# Recognition of rat GDF15 by an antibody Fv

Growth/differentiation factor 15 (GDF15) is a stress-induced cytokine of the TGF-β superfamily. The rat protein was the target for an antibody Fv with a heavy chain (HC) and a light chain (LC).

Target sequence: SAHLHPRDSCPLGPGRCCHLETVQATLEDLGWSDWVLSPRQLQLSMCVGECPHLYRSANTHALIKARLHGLQPDRVPAPCCVPSSYTPVVLMHRTDSGVSLQTYDDLVAQGCHCA

Starting Fv: VH: QVQLVQSGAEVKKPGASVKVSCKASGYTFTKYAINWMRQAPGQGLEWMGWIVSLNGQTTYADKFQGRVTFTLDTSISTAYMELSRLRSDDTAVYYCARTPIDDQAYNMDYWGQGTLVTVSS VL: DVVMTQSPLSLPVTLGQPASISCRSSQSLLWGSSKNLLHWYLQKPGQSPQLLIYLASNRASGVPDRFSGSGSGTDFTLKISRVEAEDVGVYYCMQIAYVPLTFGQGTKLEIK

Backbone model:
Amino acid sequence: SAHLHPRDSCPLGPGRCCHLETVQATLEDLGWSDWVLSPRQLQLSMCVGECPHLYRSANTHALIKARLHGLQPDRVPAPCCVPSSYTPVVLMHRTDSGVSLQTYDDLVAQGCHCA
Amino acid sequence: QVQLVQSGAEVKKPGASVKVSCKASGYTFTKYAINWMRQAPGQGLEWMGWIVSLNGQTTYADKFQGRVTFTLDTSISTAYMELSRLRSDDTAVYYCARTPIDDQAYNMDYWGQGTLVTVSS
Amino acid sequence: DVVMTQSPLSLPVTLGQPASISCRSSQSLLWGSSKNLLHWYLQKPGQSPQLLIYLASNRASGVPDRFSGSGSGTDFTLKISRVEAEDVGVYYCMQIAYVPLTFGQGTKLEIK
């Protein structure tokens, strides 16, 4: 049976399981230099790490997926570390019609879970 | 009626700071950014940067980076510009102007009335 | 920074006559095949600036059709077909293609 344990313990050791990590990317790194005007660099929080043994399961489907992966690893993949929430960011960029200060609601992760 | 009403004129000494307010009314404050410009006596306009009213995200022109801070009080639909370590060449009329977020032209369609800041010893 | 250069800086005009103001940018403001990322503002005496023309050629709301904008790339022109007394003030071009946003020096239009 699957259990959601309230403890936040990673069986692989600290920093190896699904967590939020900030990386810095330039517009050039993203290939956006031609159309994005501001900011020149992005501090991107993103979800990284492994999802072992029902670790931080997003929902019941993820619990089932994790258990079936343990039983049938060649048929069912392990859950993936993905964002559970995002924080809005604005980009100033060129568009088909001019220049916009555009809100992006799904660009920067704020939390992570295993799905 | 869309309005941007700025705080009154200020006289400051070199080395001091000034904080100018820009109170918005007649529109949804969080759907716009506030730009700040200045105009020294007998001179043209200079863009200082913007602040997004929704989340407080800022961009500052490089010339002002490290001396200017934009802030908000969204409960009273007000933007602030603070300029520190004032010099005599910071004497200018300071303007706020709104730009719609998620719009296509980056228009500054409504401007505040301007705030004269005089820096003298 | 992109330098915006206006000419003339002072423009005395007889009422009812045409006026023309030039704006040149140090870099192309053309985006894609057709979008020129430049605006024109008018600052009447004692007033805040007001938007006249956006994206080189589009009149802002409430702007009379005697005002027109043209140009592409690095060279832009604002024209007034027949100058009226209310047109007195300082005209600024502004580029929106690069950060920081930059204005021209201004052209002061006066009735002679």

The site centred on two strands bearing hydrophobic V90, M92, V99 and L101, with R94 near the polar loop joining them. A second loop supplied W35, L37, S38 and R40. Residues labelled HC or LC belong to the antibody and all others to the target; numbering is sequential along each chain.

Each variant was built on, and compared with, the reference: the best design so far, initially the starting Fv. All structures and effects on binding were computed rather than measured.

## 1. HC D102G

The mutation HC D102G was made, and the predicted outcome for binding was essentially no change. Glycine gave up the aspartate's hydrogen bonds to Q102 and the T103 backbone but kept its backbone pairing with target L101. The side chain appeared dispensable in this setting.

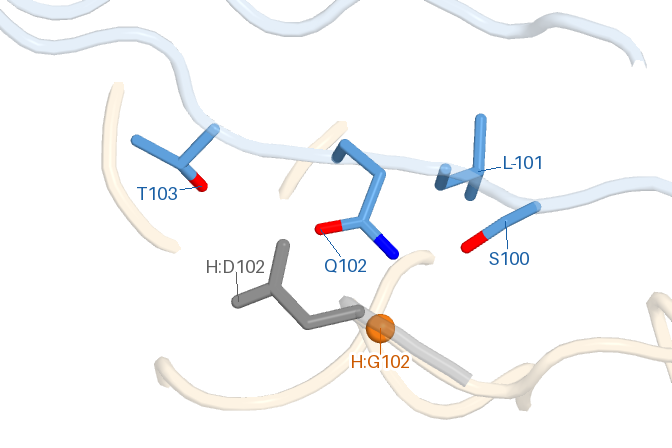
HC D102G, with the old side chain gray, the new one orange and target S100, L101, Q102 and T103 blue. Each close-up shows one of several predicted models, with close polar atoms joined by dashes; some don't hold up in repeat predictions, and the text doesn't count them.

## 2. HC N55F and LC K35H

The HC N55F, LC K35H variant was expected to bind on par with the reference. Phenylalanine rested against P88, V89 and V90, where asparagine had hardly reached. Histidine replaced lysine's packing on D96 with hydrogen bonds to the D96 and S97 backbones. The new contacts brought no net advantage, and neither mutation was kept.

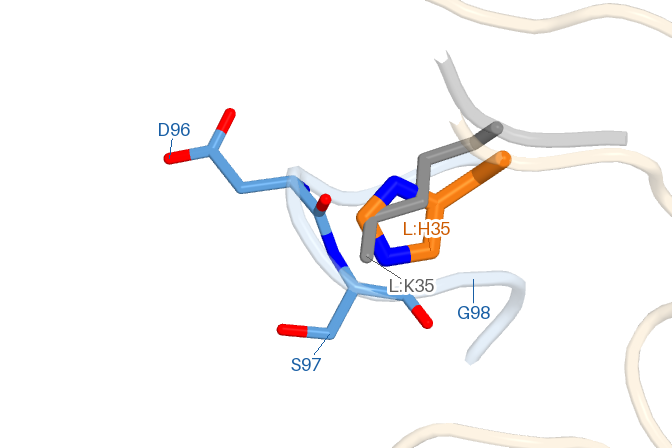
LC K35H beside target D96, S97 and G98.

## 3. HC Q57V

On this prediction, HC Q57V would make binding far weaker. Glutamine had lain against V90 and hydrogen-bonded to its backbone, a bond that the short, nonpolar valine side chain cannot form. That loss was a plausible cause, but the variant could not be placed reliably on the target, so its contacts remained unknown.

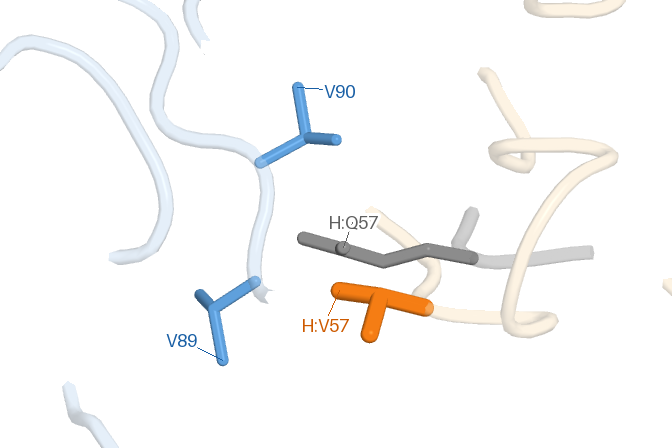
HC Q57V near target V89 and V90.

## 4. HC A105E

The main point about HC A105E was that it left predicted binding much as it was. Both alanine and glutamate bonded backbone to backbone with target V99, an interaction that needs no particular side chain. Alanine was retained.

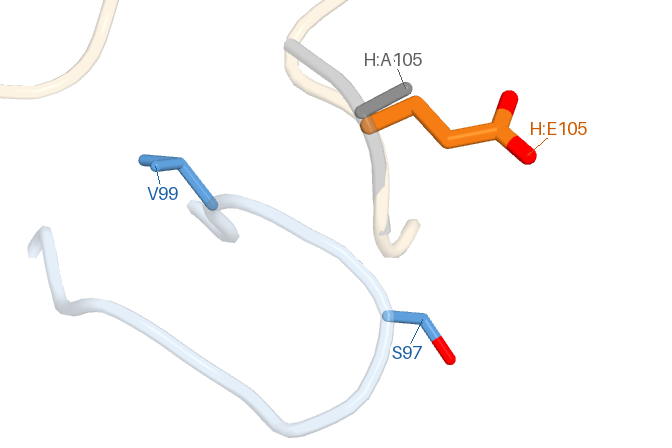
HC A105E with target S97 and V99.

## 5. LC K35Q and LC A97Q

Set against the reference, the LC K35Q, LC A97Q variant was predicted to bind about the same. LC Q35 touched D96 and S97 as lysine had. LC Q97 kept the backbone bond to R94 and added packing and another hydrogen bond there, while LC V99 lost contact with M92. The reference stood.

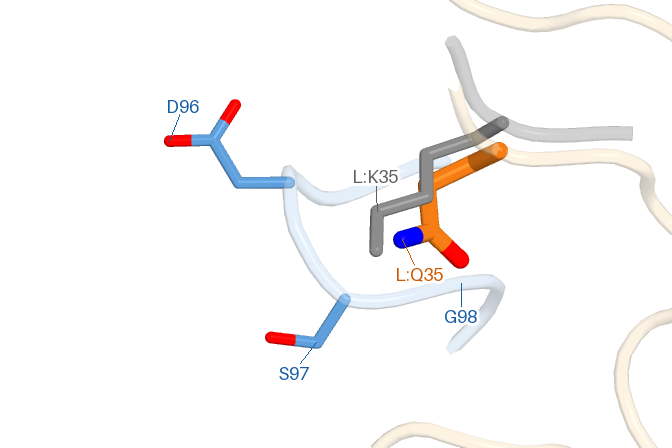
LC K35Q beside target D96, S97 and G98.

## 6. HC N55Y and HC Q57Y

HC N55Y and HC Q57Y were introduced together, and the computed outcome was a large decline in binding. Both rings packed around P88 and V90, but HC Y57 bonded to the backbone of P88 instead of V90. Although neither mutation was isolated, this result and variant 3 suggested that the glutamine's bond was hard to replace.

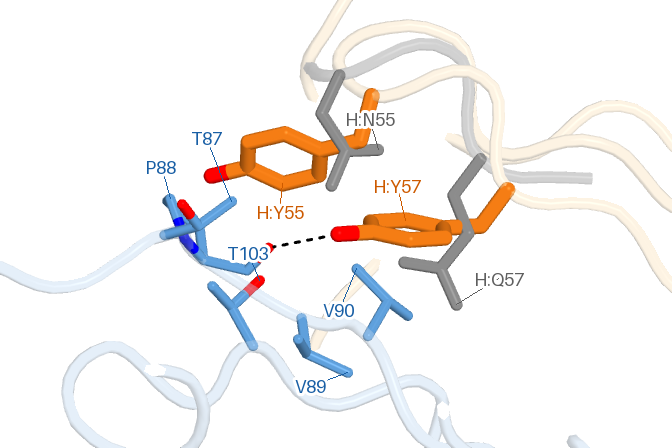
HC Q57Y and HC N55Y with target P88, V89, V90 and T103.

## 7. HC Q104S and LC W31F

The HC Q104S, LC W31F variant was expected to roughly match the reference in affinity. Serine kept only the backbone pairing with target V99, giving up T95, S97 and G98. Phenylalanine stayed against R94 but lacked tryptophan's contacts with W35 and the T95 backbone. These losses seemed tolerable, though the pair was not adopted.

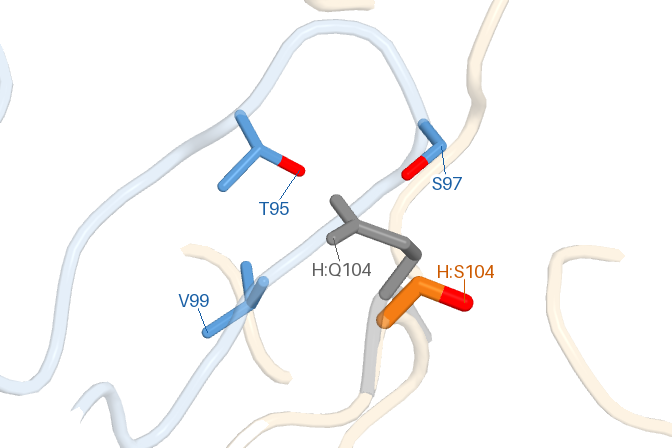
HC Q104S near target T95, S97 and V99.

## 8. HC I101M and LC A97D

As modelled, HC I101M with LC A97D would make binding stronger. Flexible methionine settled against target V90 and L101, whereas isoleucine had only grazed the surface. Aspartate kept the backbone bond to R94 and added a salt bridge to its positive side chain. Either mutation could have contributed, and this variant became the reference.

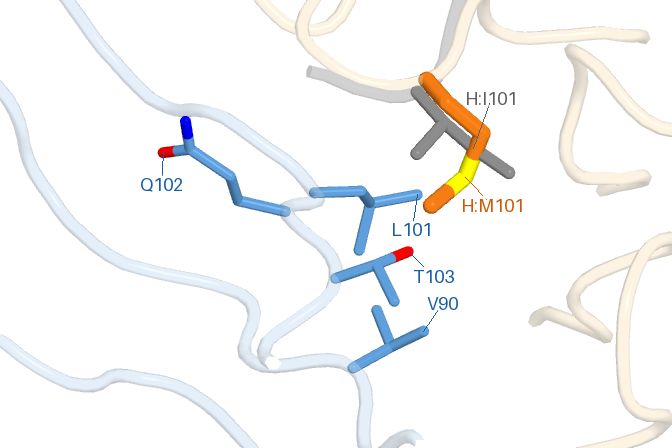
HC I101M with target V90, L101, Q102 and T103.

## 9. HC D103T and LC D97A

The notable thing about HC D103T with LC D97A was that predicted affinity scarcely moved. The R94 salt bridge disappeared, while HC T103 made a backbone hydrogen bond to S100 that the reference lacked. Either gain offset loss, or the bridge was worth little here. Both aspartates stayed.

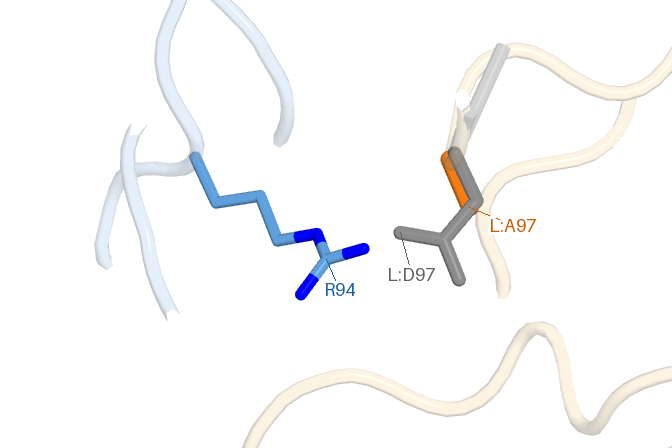
LC D97A beside target R94.

## 10. LC L37T

Compared with the reference, the LC L37T variant was computed to bind about equally well. The smaller threonine no longer reached R94 but still met target G98 and V99, which apparently sufficed. Leucine was retained.

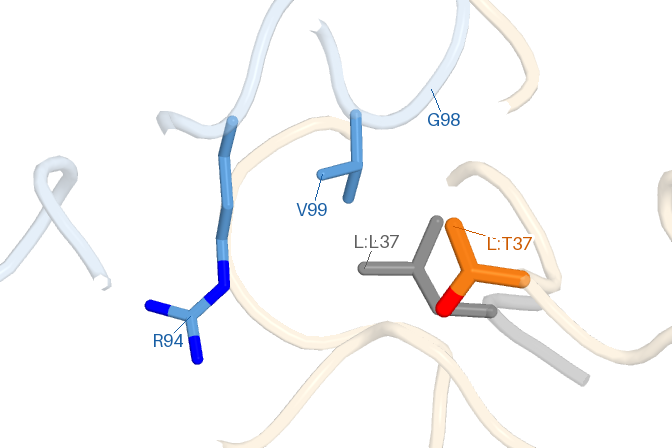
LC L37T near target R94, G98 and V99.

## 11. LC W31V

The antibody received LC W31V, and the predicted result was a decline in binding. Tryptophan had covered R94 and hydrogen-bonded to the T95 backbone; valine merely brushed both. Since phenylalanine had been tolerated in variant 7 without that bond, an aromatic face against the arginine was probably what mattered.

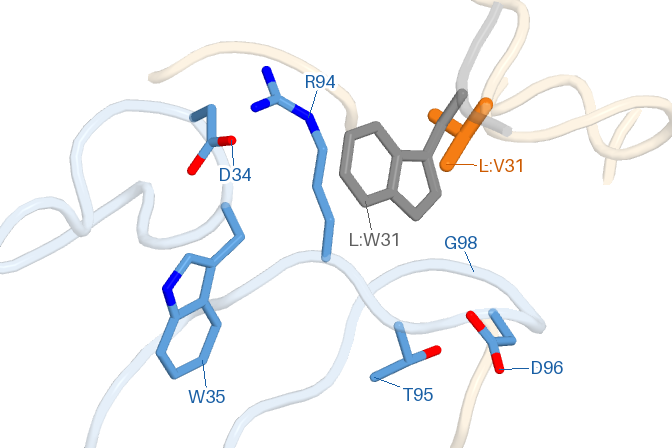
LC W31V with target W35, R94, T95 and their neighbours.

## 12. HC D102H and HC Y106M

The HC D102H, HC Y106M variant was expected to show binding comparable to the reference. Histidine added packing on Q102 and hydrogen bonds to T103. Methionine preserved tyrosine's hydrophobic contacts with target M92, V99 and L101 but lost the backbone pairing with V99. The effects may have cancelled, and neither mutation was carried forward.

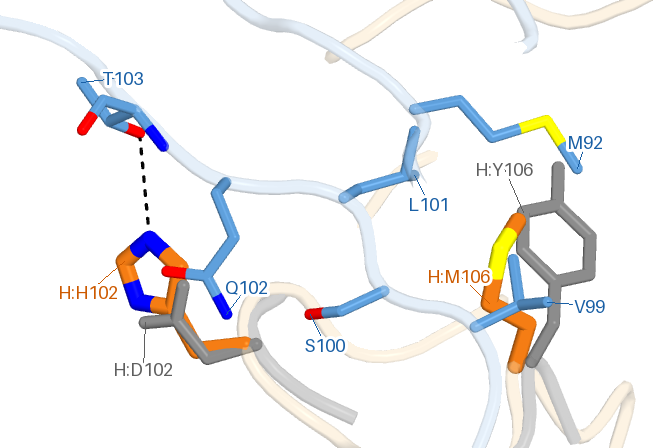
HC Y106M and HC D102H with target M92, V99, L101, Q102 and T103.

## 13. HC Q104D and HC Y106F

By this prediction, HC Q104D with HC Y106F would make little difference to binding. Aspartate hydrogen-bonded to T95, where glutamine had bonded to S97, and phenylalanine reproduced tyrosine's contacts. The interface was largely conserved, and the reference was not replaced.

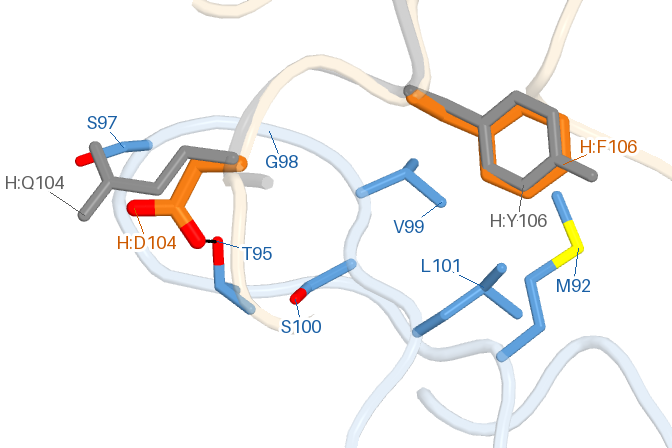
HC Q104D and HC Y106F with target M92, T95, S97, V99 and L101.

## 14. HC N55W and HC D102T

The essential point about HC N55W with HC D102T was that the pair weakened the modelled interaction. Tryptophan spread over P88, V89, V90 and T103, far beyond asparagine's reach. However, HC T102 traded backbone pairing with target L101 for a bond to S100, and HC Q104 lost its pairing with target V99. Disturbed bonding along this strand may have outweighed the added packing.

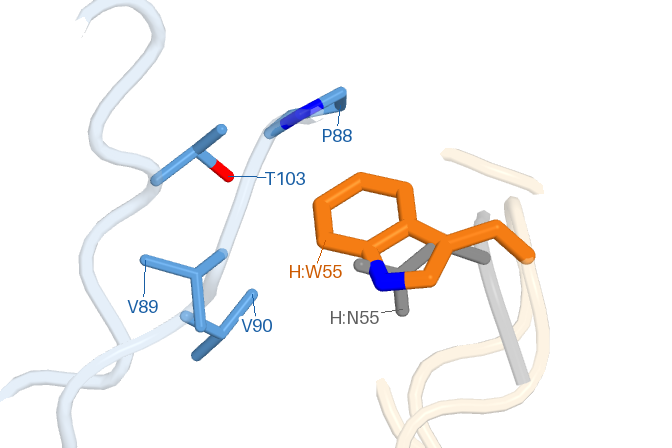
HC N55W beside target P88, V89, V90 and T103.

## 15. HC M101L and HC Q104S

Against the reference, the HC M101L, HC Q104S variant was predicted to bind more tightly. Leucine kept contact with target L101 but not V90, and serine exchanged glutamine's contacts for a backbone bond to S100. Between them, HC D102 gained hydrogen bonds to T103 and HC D103 a backbone bond to Q102, suggesting a better-seated CDR-H3 loop. Neither mutation could be credited alone, and both entered the reference.

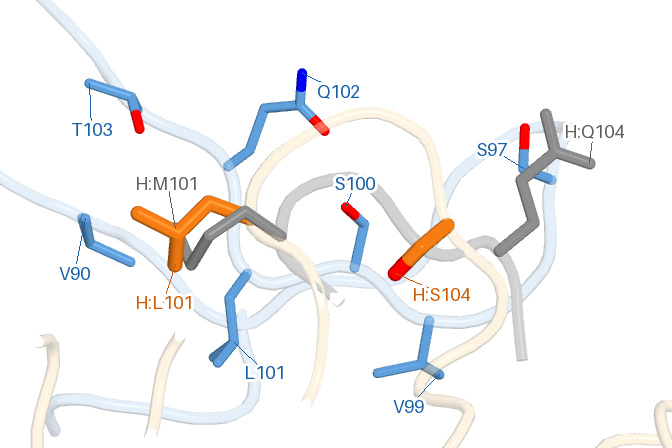
HC Q104S and HC M101L with target V90, S97 and V99 through T103.

## 16. HC L101I and LC D97A

HC L101I and LC D97A restored two starting residues, and the computed outcome was a decline in binding. Isoleucine still touched target L101, but alanine removed the R94 salt bridge and HC D103 lost its bonds to S100 and Q102. Because variant 9 had tolerated losing the bridge, altered loop seating may have shared responsibility.

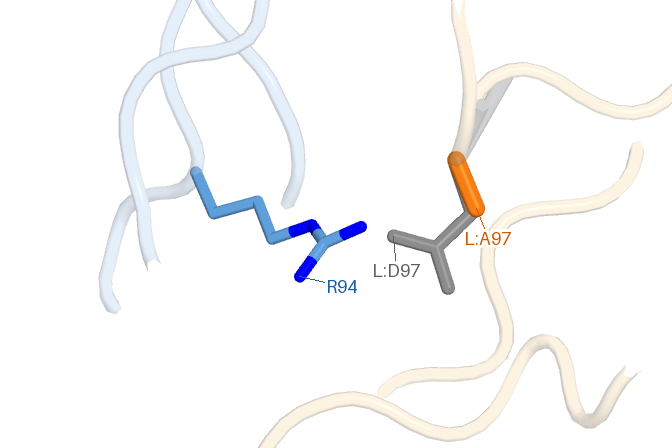
LC D97A next to target R94.

## 17. HC L54F

The HC L54F variant was expected to bind slightly more strongly than the reference. Leucine had only skimmed P88 and T103, whereas the larger ring lay against both and against V90. Fuller coverage of this largely nonpolar patch probably explained the small gain, and the mutation was carried forward.

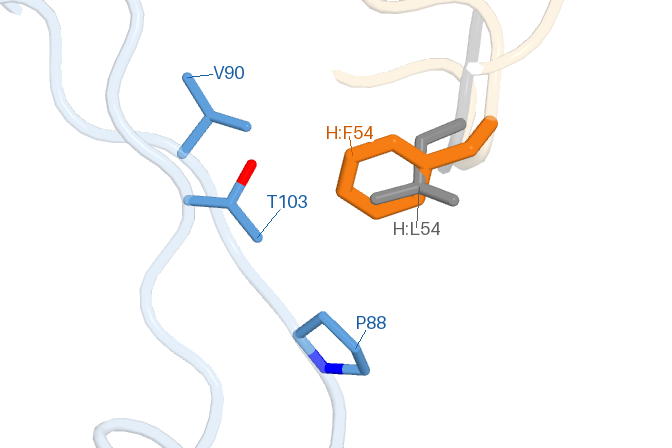
HC L54F with target P88, V90 and T103.

## 18. HC Y106F

On this prediction, HC Y106F alone would make binding weaker. Phenylalanine kept all of tyrosine's target contacts, so these did not explain the result. Elsewhere, HC W50 lost M92 and HC D103 lost its bonds to Q102. The same mutation had been tolerated in variant 13, suggesting an indirect effect that depended on its neighbours.

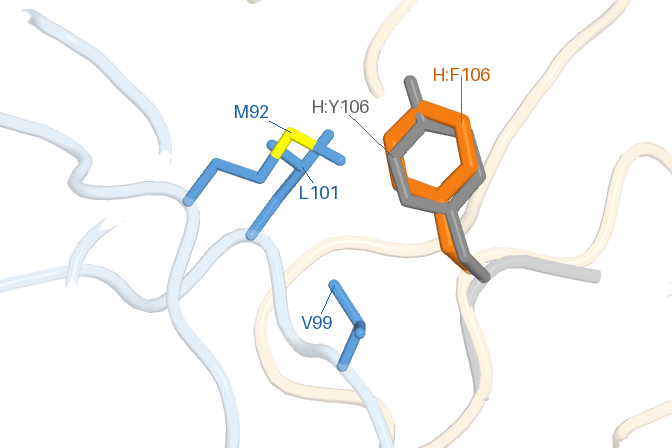
HC Y106F beside target M92, V99 and L101.

## 19. HC D102G

The thing to note about HC D102G, made now on the updated reference, was that it weakened the predicted interaction. Glycine kept the pairing with target L101 but lost aspartate's bonds to T103, and took over backbone bonds to S100 and Q102 from HC D103. The contrast with variant 1 suggested that the remodelled loop relied more on this aspartate.

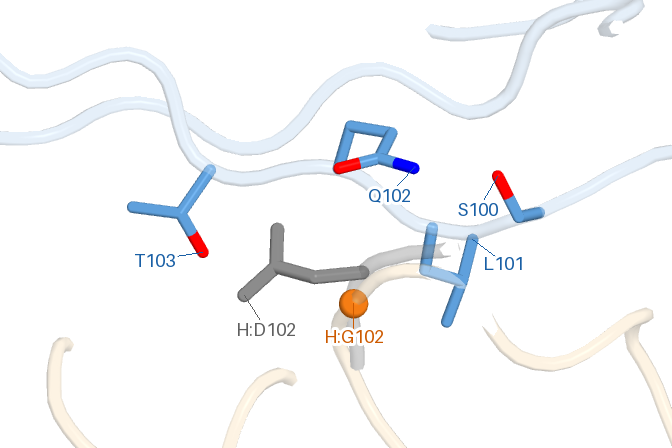
HC D102G with target S100, L101, Q102 and T103.

## What GDF15 asked of a binder

The best design was variant 17, which differed from the start by HC L54F, HC I101L, HC Q104S and LC A97D. It was predicted to bind far better than the starting Fv, with moderate confidence in the modelled interface.

Final Fv: VH: QVQLVQSGAEVKKPGASVKVSCKASGYTFTKYAINWMRQAPGQGLEWMGWIVSFNGQTTYADKFQGRVTFTLDTSISTAYMELSRLRSDDTAVYYCARTPLDDSAYNMDYWGQGTLVTVSS VL: DVVMTQSPLSLPVTLGQPASISCRSSQSLLWGSSKNLLHWYLQKPGQSPQLLIYLASNRASGVPDRFSGSGSGTDFTLKISRVEAEDVGVYYCMQIDYVPLTFGQGTKLEIK

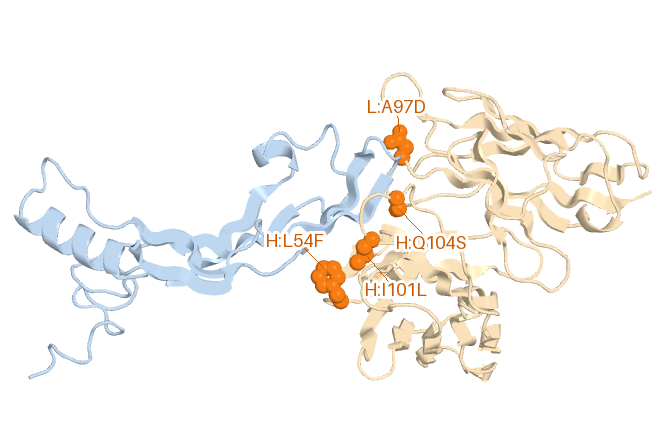
The final complex, with the target pale blue, the Fv pale orange and side chains that differ from the start as orange spheres.

The predictions favoured hydrophobic cover for the two strands: tyrosine at HC 106 over target M92, V99 and L101, supported by HC W50, and, by a small margin, phenylalanine at HC 54 over P88 and V90. They also favoured well-placed hydrogen bonds, from glutamine at HC 57 to the V90 backbone and from CDR-H3 along target V99 through T103. That loop did best with leucine at HC 101, aspartate at HC 102 and serine at HC 104 in combination. Target R94 was best served by an aromatic residue at LC 31 and, less certainly, aspartate at LC 97.

The predictions argued against valine or tyrosine at HC 57 and against removing the ring at LC 31. Once CDR-H3 had been remodelled, they also disfavoured glycine at HC 102 and phenylalanine at HC 106. Aromatic residues at HC 55, always tested with a second mutation, added packing without ever improving a design, so extra contact alone was a poor guide to predicted affinity.